User: What is the starting design, and how does it sit on its target? The target is a bacterial DUF2442 domain-containing protein, and the binder is a nanobody.

Target: MSISANKPLAKNVKFDTDMMWLELVDGRKLGVPLAYFPRLLNAQLEQCQHYEISGGGSGLHWDELDEDISVEYLLMGIGDRARSYSSSENLAA

Starting nanobody: QVQLVESGGGLAKPGGSLRLSCVATGTIGIIYFMGWYRQAPGKDRELVAEISRSGITEYADSVKGRFTISRDDAKNAVYLQMSDLKSEDTAVYYCNIEVAVTSGPPILIYPYWGQGTRVTVSS

Here is the predicted structure of the unmutated complex.
């Protein structure tokens, strides 16, 4: 049953070496390479840990790094790195 | 398909030591997190210690300095060395592992739990 997958919501984030680990409200845990997010990859660990959970869990925000990440897009495998290219322009047709 | 075998619990006196062991068997993917939780009578289950694949540890404040978690990836095992035991450490201790269920990013992990091993600390 995937009732809880309607909109994934984060409740906690951990950083481990080159990975970001999200714990979701529904109990799932999701690991993503920091390489997907150059601003996080190039930041100090302390700066990465200063995140805020926004939208009731739908987003993550780093005020110090001016970074915003959609939890839904992380689950779909689409990271912020994709936003730095024109790939959405190719799909916007 | 994954089975967790816990051992090392039992009766201890205050100030004593116990070493909990948990070995995962079966068809096991990459284990990203291993840990120990406990549940005392009348309380919710709480994290005691967790260790990541890279060796980063996290401990409950109540056990810092007294308990040490370690893992042996060759044996798919996690250990909890418990020292300077106190009566408030009395609980059922549950082994937990979190295993990859996807082959690449994003990596989803799935938790497996042991049946629990009882630790009783009393004079």
């Amino acid at each position: 049953m995937s009732i809880s997958a309607n909109k994934p919501l984060a409740k906690n984030v951990k950083f481990d070496t080159d990975m970001m680990w999200l714990e979701l409200v529904d109990g799932r845990k999701l690991g993503v390479p920091l390489a997907y997010f150059p601003r996080l990859l190039n930041a100090q660990l302390e700066q990465c840990q200063h995140y805020e959970i926004s939208g009731g869990g739908s987003g993550l925000h780093w005020d110090e790094l001016d970074e915003d990440i959609s939890v839904e897009y992380l689950l779909m495998g689409i990271g912020d790195r994709a936003r730095s290219y024109s790939s959405s322009e190719n799909l916007a047709a | 398909q994954v089975q967790l075998v816990e051992s090392g619990g039992g009766l201890a006196k205050p100030g004593g030591s116990l070493r909990l062991s948990c070995v995962a068997t079966g068809t096991i993917g990459i284990i990203y997190f291993m840990g120990w939780y406990r549940q005392a009578p009348g309380k919710d289950r709480e994290l005691v210690a967790e260790i990541s694949r890279s060796g980063i540890t996290e401990y409950a404040d109540s056990v810092k300095g007294r308990f040490t978690i370690s893992r042996d990836d060759a044996k798919n095992a996690v250990y909890l060395q418990m020292s300077d035991l106190k009566s408030e450490d009395t609980a059922v201790y549950y082994c937990n592992i979190e295993v990859a269920v996807t082959s690449g990013p994003p990596i989803l992990i799935y938790p497996y739990w042991g049946q629990g091993t009882r630790v009783t600390v009393s004079s």

Advisor: Every verdict on binding here rests on a computed assessment of the interface, and the structures are also predicted rather than measured. Numbering is sequential along each chain, not an antibody scheme.

The binder's CDR3 runs alongside a target strand, with I107 and I109 making backbone hydrogen bonds to target G31 and K29. Both also pack on target W21, as do Y32 and F33 of CDR1. In CDR2, S52 and S54 hydrogen-bond to target D16, while E50 and E58 form salt bridges with target K14. Binder E98 pairs with target K29.

User: The first round is S54N. The serine hydrogen-bonds to target D16 and T17. What happens?

Advisor: The edit is predicted to impair binding. Asparagine only grazes D16, and binder P105 loses contact with target Y36. The longer amide probably cannot reproduce the short hydroxyl's hydrogen bonds.

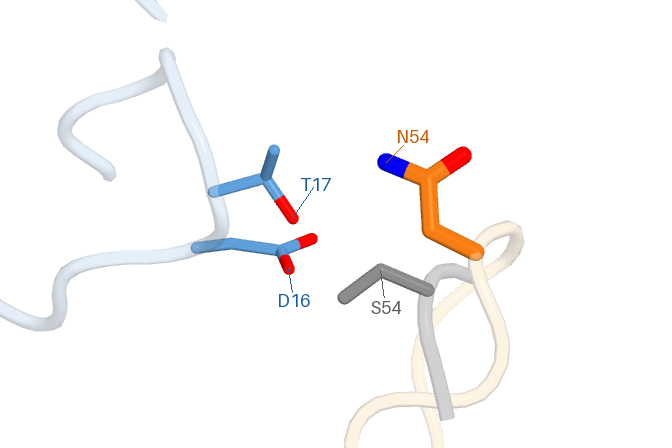
S54N beside target D16 and T17, with the old side chain gray, the new one orange and target residues blue. Here and below, any dashes link polar atoms that lie close in one sampled model; the description keeps to bonds found in a majority of the models.

User: What about S52K+S54K+P106Q+L108V? Both serines bond to target D16, P106 rests on target L30 and G77, and L108 brushes target K29, L30 and L75.

Advisor: This is predicted to impair binding severely, and no reliable pose emerges. Lysines might seem suited to an aspartate, but may be too long to replace these serines. The blame cannot be assigned to any one edit.

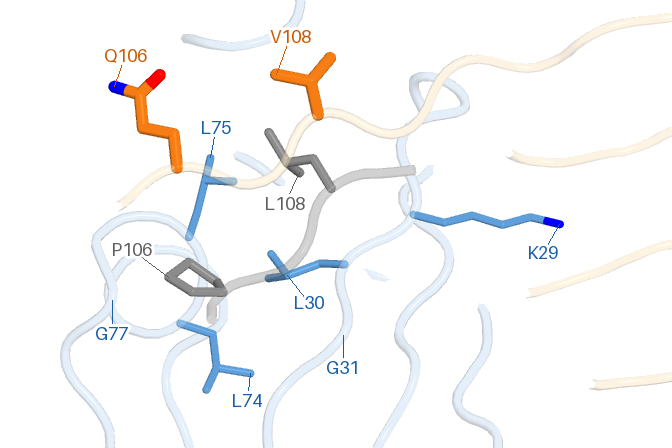
P106Q and L108V laid onto the earlier pose, near target K29, L30, L75 and G77.

User: And Y32P+F33Y+P106K+L108I? The aromatics pack on target W21, while P106 and L108 lie by target L30.

Advisor: The combination is predicted to impair binding greatly, leaving the placement uncertain. Proline could distort CDR1, or lysine could be unwelcome on a nonpolar patch, but the effects are entangled.

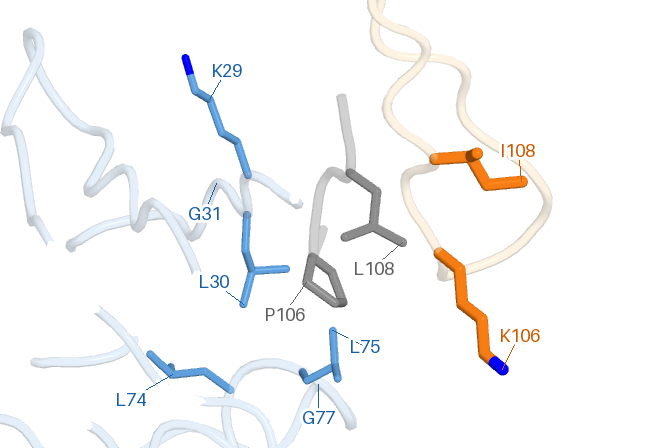
P106K and L108I laid onto the earlier pose, near target L30, L75 and G77.

User: Next is E50T+R53G+E98Y+L108A. The glutamates pair with target K14 and K29, R53 has no steady partner, and L108 touches the target lightly.

Advisor: These edits are predicted to impair binding sharply. There is no dependable pose to inspect, though removing acids that face two target lysines is a plausible cause.

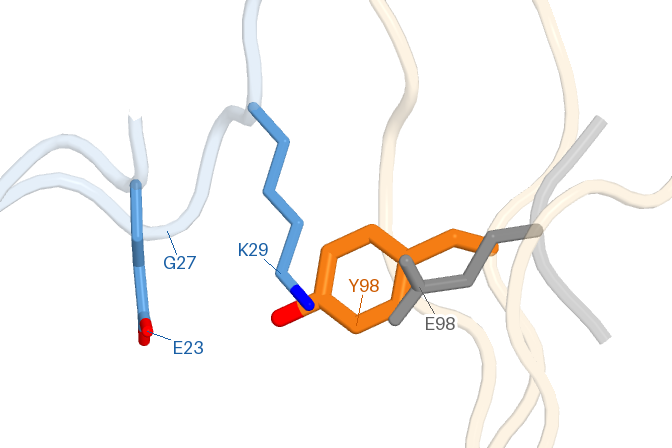
E98Y near target E23, G27 and K29.

User: How does R53W+S54A+E58Q+P106R fare? R53 lacks a steady contact, S54 bonds to target D16 and T17, E58 pairs with target K14, and P106 rests on target L30 and G77.

Advisor: It too is predicted to impair binding heavily, with no trustworthy pose. A hydroxyl and a negative charge disappear while two bulky side chains arrive, and any of these changes could matter.

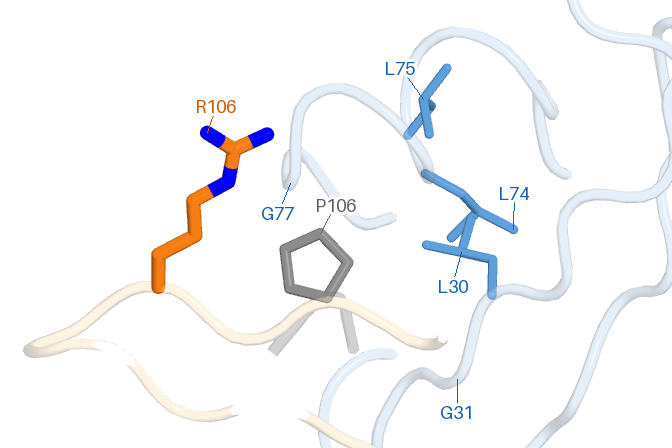
P106R laid onto the earlier pose, near target L30, L75 and G77.

User: What of S54V+E98L? S54 bonds to target D16 and T17, and E98 packs and forms a salt bridge with target K29.

Advisor: The pair is predicted to impair binding, and the pose is unresolved. Neither new side chain can hydrogen-bond or carry a charge, which likely suits these polar partners poorly.

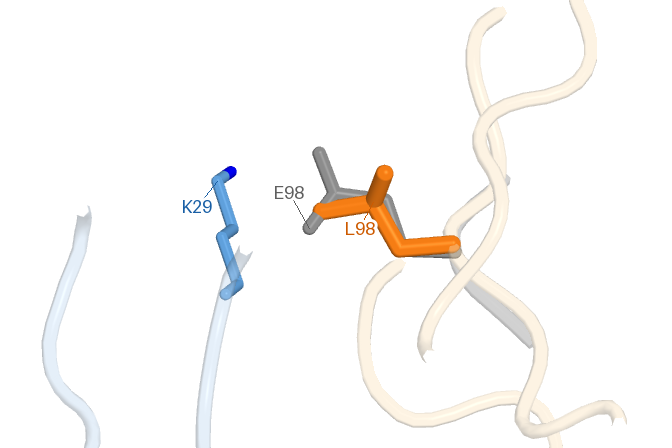
E98L laid onto the earlier pose, beside target K29.

User: And R53F alone, where the arginine has no steady target contact?

Advisor: That is predicted to impair binding. Phenylalanine makes only glancing contact with target D16 and W21, so the contacts offer no clear explanation.

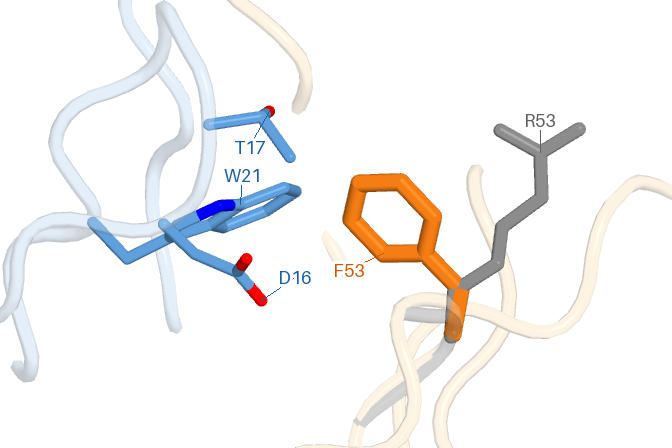
R53F near target D16, T17 and W21, with the old binder laid onto the new pose.

User: Now E50Y+E98Y+I107T+I109W. The acids pair with target K14 and K29, and the isoleucines pack on target W21 while bonding to the strand's backbone.

Advisor: Together they are predicted to impair binding drastically, and no convincing pose remains. Lost charge pairing and crowding around W21 are both possible reasons.

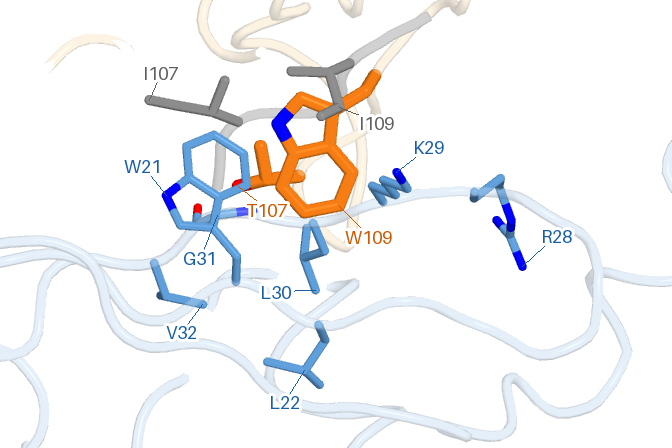
I107T and I109W laid onto the earlier pose, near target W21, K29 and G31.

User: What does I109L do? The isoleucine packs on target W21 and K29 and shares a backbone hydrogen bond with K29.

Advisor: It is predicted to improve binding, so I109L is carried forward in the best design so far. Leucine keeps the same contacts, while binder P105 loses target Y36. Its shape may fit a little differently, but the contacts do not explain the gain.

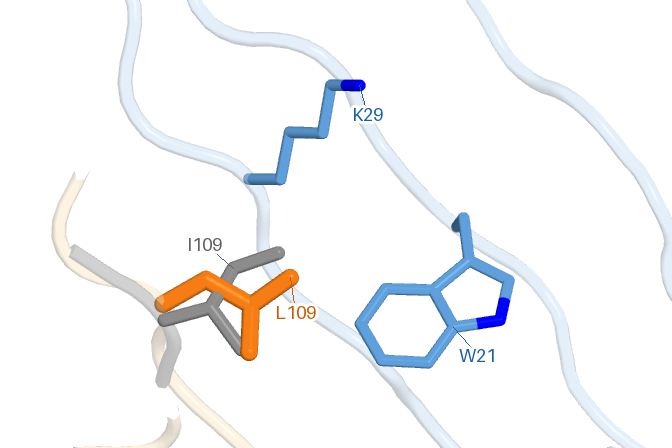
I109L beside target W21 and K29, with the old binder laid onto the new pose.

User: Next comes V99I, at a valine with no steady target contact.

Advisor: Binding is predicted to stay about the same, so the edit is not kept. Isoleucine finds no steady partner either. Binder Y110 gains contacts with target E89 and N90, with no evident benefit.

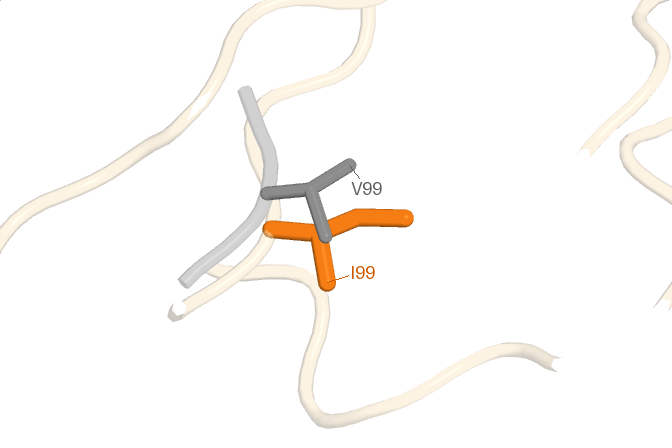
V99I, with no target residue close enough to be drawn.

User: What about Y32G+I56R+L108I+L109I? Y32 packs on target W21, I56 on target D16, L108 now on target R28, and L109 on target W21 and K29.

Advisor: This set is predicted to impair binding severely, without a reliable pose. It reverses the favorable leucine edit, but glycine also removes a side chain from W21, and arginine brings positive charge near a region containing target K14. Their shares are unknown.

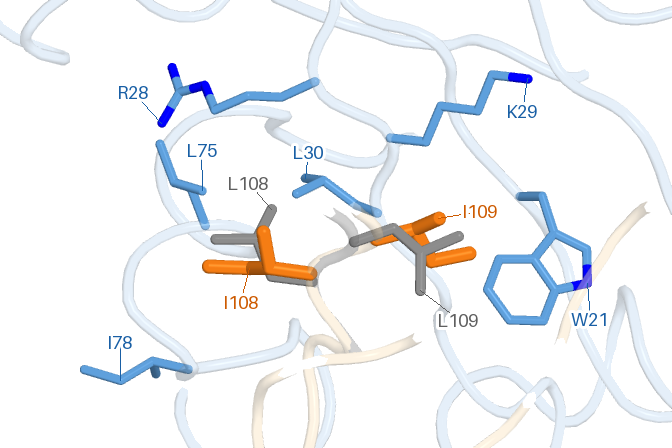
L109I and L108I near target W21, R28, K29 and L75.

User: And Y32E+L109T? Both old residues pack on target W21, and L109 also packs on target K29 and bonds to its backbone.

Advisor: The pair is predicted to improve binding, and both edits join the best design so far. E32 and T109 still pack on W21. Threonine keeps the backbone pairing and adds a side-chain hydrogen bond to the backbone of K29. That may secure the strand, although the contribution of Y32E cannot be separated.

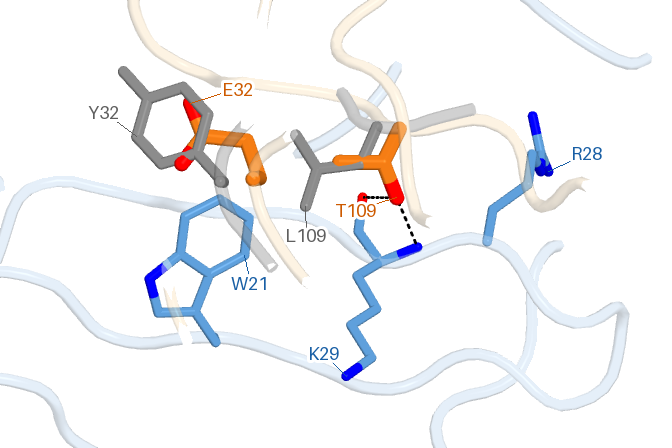
L109T and Y32E near target W21, R28 and K29.

User: How about P105S? The proline packs on target P33.

Advisor: It is predicted to leave binding essentially unchanged, and proline stays. Serine keeps the P33 contact and its backbone hydrogen-bonds to target Y36, perhaps making up for the lost rigidity of the ring.

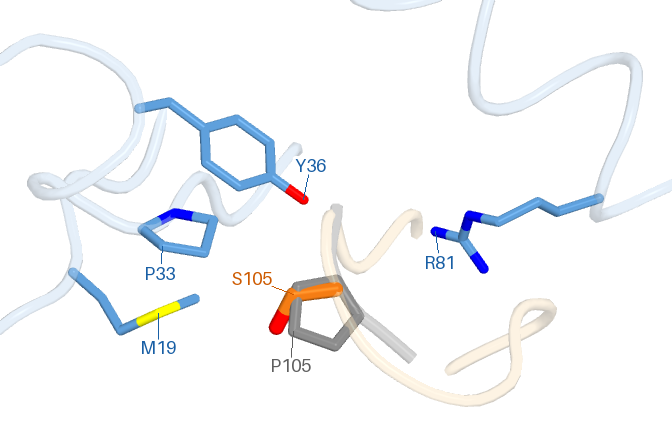
P105S near target P33 and Y36, with the old binder laid onto the new pose.

User: Then T109K? The threonine packs on target W21 and bonds to the K29 backbone through both its backbone and its hydroxyl.

Advisor: Lysine is predicted to impair binding. It packs on W21 and K29 and keeps the backbone pairing, but the hydroxyl's bond is gone. Binder E50 and E58 lose salt bridges to target K29 and K14 respectively, F33 leaves K29, and E32 sits close to target D16, a like charge. CDR2 gains some contact with D16, apparently too little to compensate. A positive charge beside K29 probably unsettles the interface.

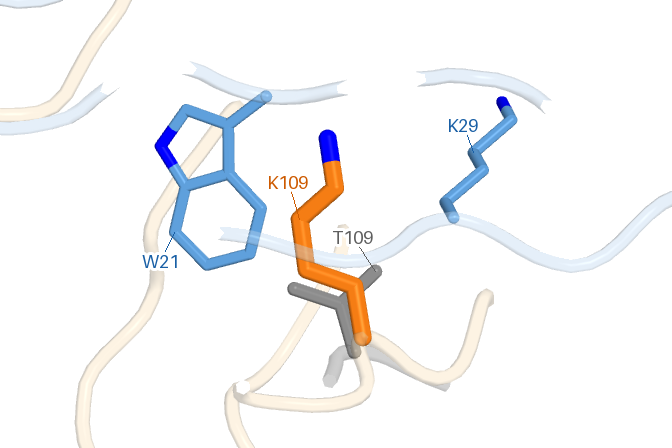
T109K beside target W21 and K29, with the old binder laid onto the new pose.

User: What about V99I+V101I? Neither valine touches the target steadily.

Advisor: No real change in binding is predicted, and neither edit is kept. The isoleucines also lack steady contacts, so their extra bulk seems to go unused.

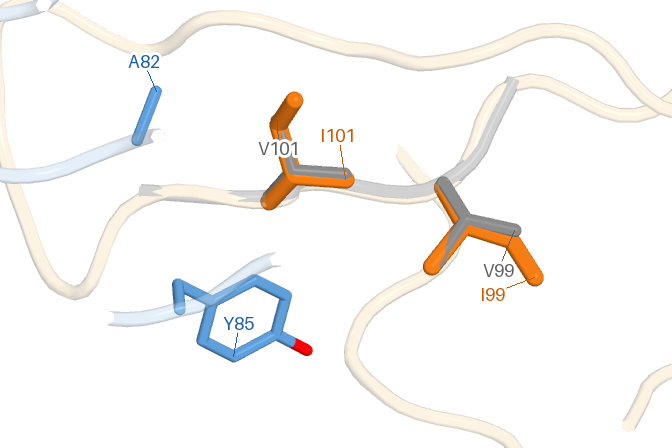
V101I and V99I near target A82 and Y85, with the old binder laid onto the new pose.

User: Next is I56V+E98D+V101T+Y110E. I56 packs on target D16, E98 now only packs on target K29, and V101 and Y110 have no steady partners.

Advisor: This combination is predicted to improve binding and becomes the best design so far. D98 forms a salt bridge with K29, V56 still packs on D16, T101 has no steady contact, and E110 just reaches target R28. Better charge pairing with this basic stretch is a reasonable inference, but no edit is tested alone.

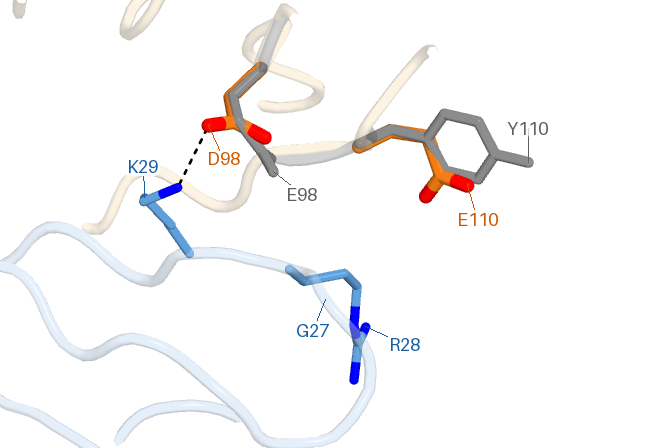
E98D and Y110E near target G27, R28 and K29, with the old binder laid onto the new pose.

User: And E50D? The glutamate forms salt bridges with target K14 and K29 but lies close to target E23.

Advisor: Predicted binding holds about level, so E50 stays. Aspartate retains the K14 bridge while losing both the K29 bridge and the close approach to E23. The lost attraction and relieved repulsion may cancel.

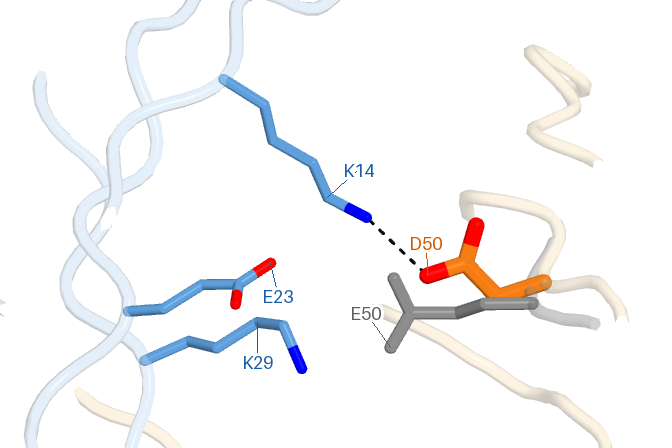
E50D near target K14, E23 and K29.

User: Which design is best overall?

Advisor: The one carrying Y32E+I56V+E98D+V101T+I109T+Y110E, with position 109 having passed through leucine. It is predicted to improve binding greatly over the start, and its modelled interface is confident.

Final nanobody: QVQLVESGGGLAKPGGSLRLSCVATGTIGIIEFMGWYRQAPGKDRELVAEISRSGVTEYADSVKGRFTISRDDAKNAVYLQMSDLKSEDTAVYYCNIDVATTSGPPILTEPYWGQGTRVTVSS

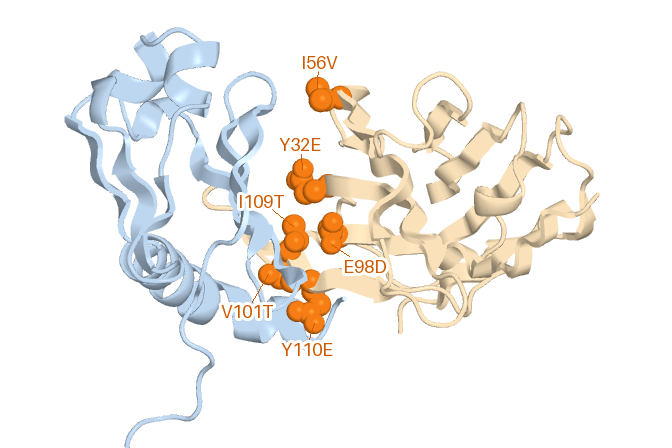
The whole final complex, with the target pale blue, the binder pale orange and side chains that differ from the start as orange spheres.

User: So what does this target want from a binder?

Advisor: The predictions favor a CDR3 whose backbone pairs with target K29 and G31 through binder positions 109 and 107. At 109, leucine is preferred to isoleucine, and the best design uses threonine, whose hydroxyl adds a bond to the strand. Target W21 is covered by binder E32, F33, I107 and T109, so position 32 need not be aromatic. Binder P106 and L108 supply nonpolar packing near target I78.

They also favor acids at binder 50, 58 and 98, facing target K14 and K29, and small hydroxyls at 52 and 54, facing target D16. Position 50 accepts either acid, 105 accepts serine, and slightly larger side chains at 99 and 101 add nothing.

The edits to avoid are lysine at 109, asparagine at 54 and phenylalanine at 53. Removing the acids or replacing P106 with a long polar side chain also looks unfavorable, though that evidence comes only from combined edits.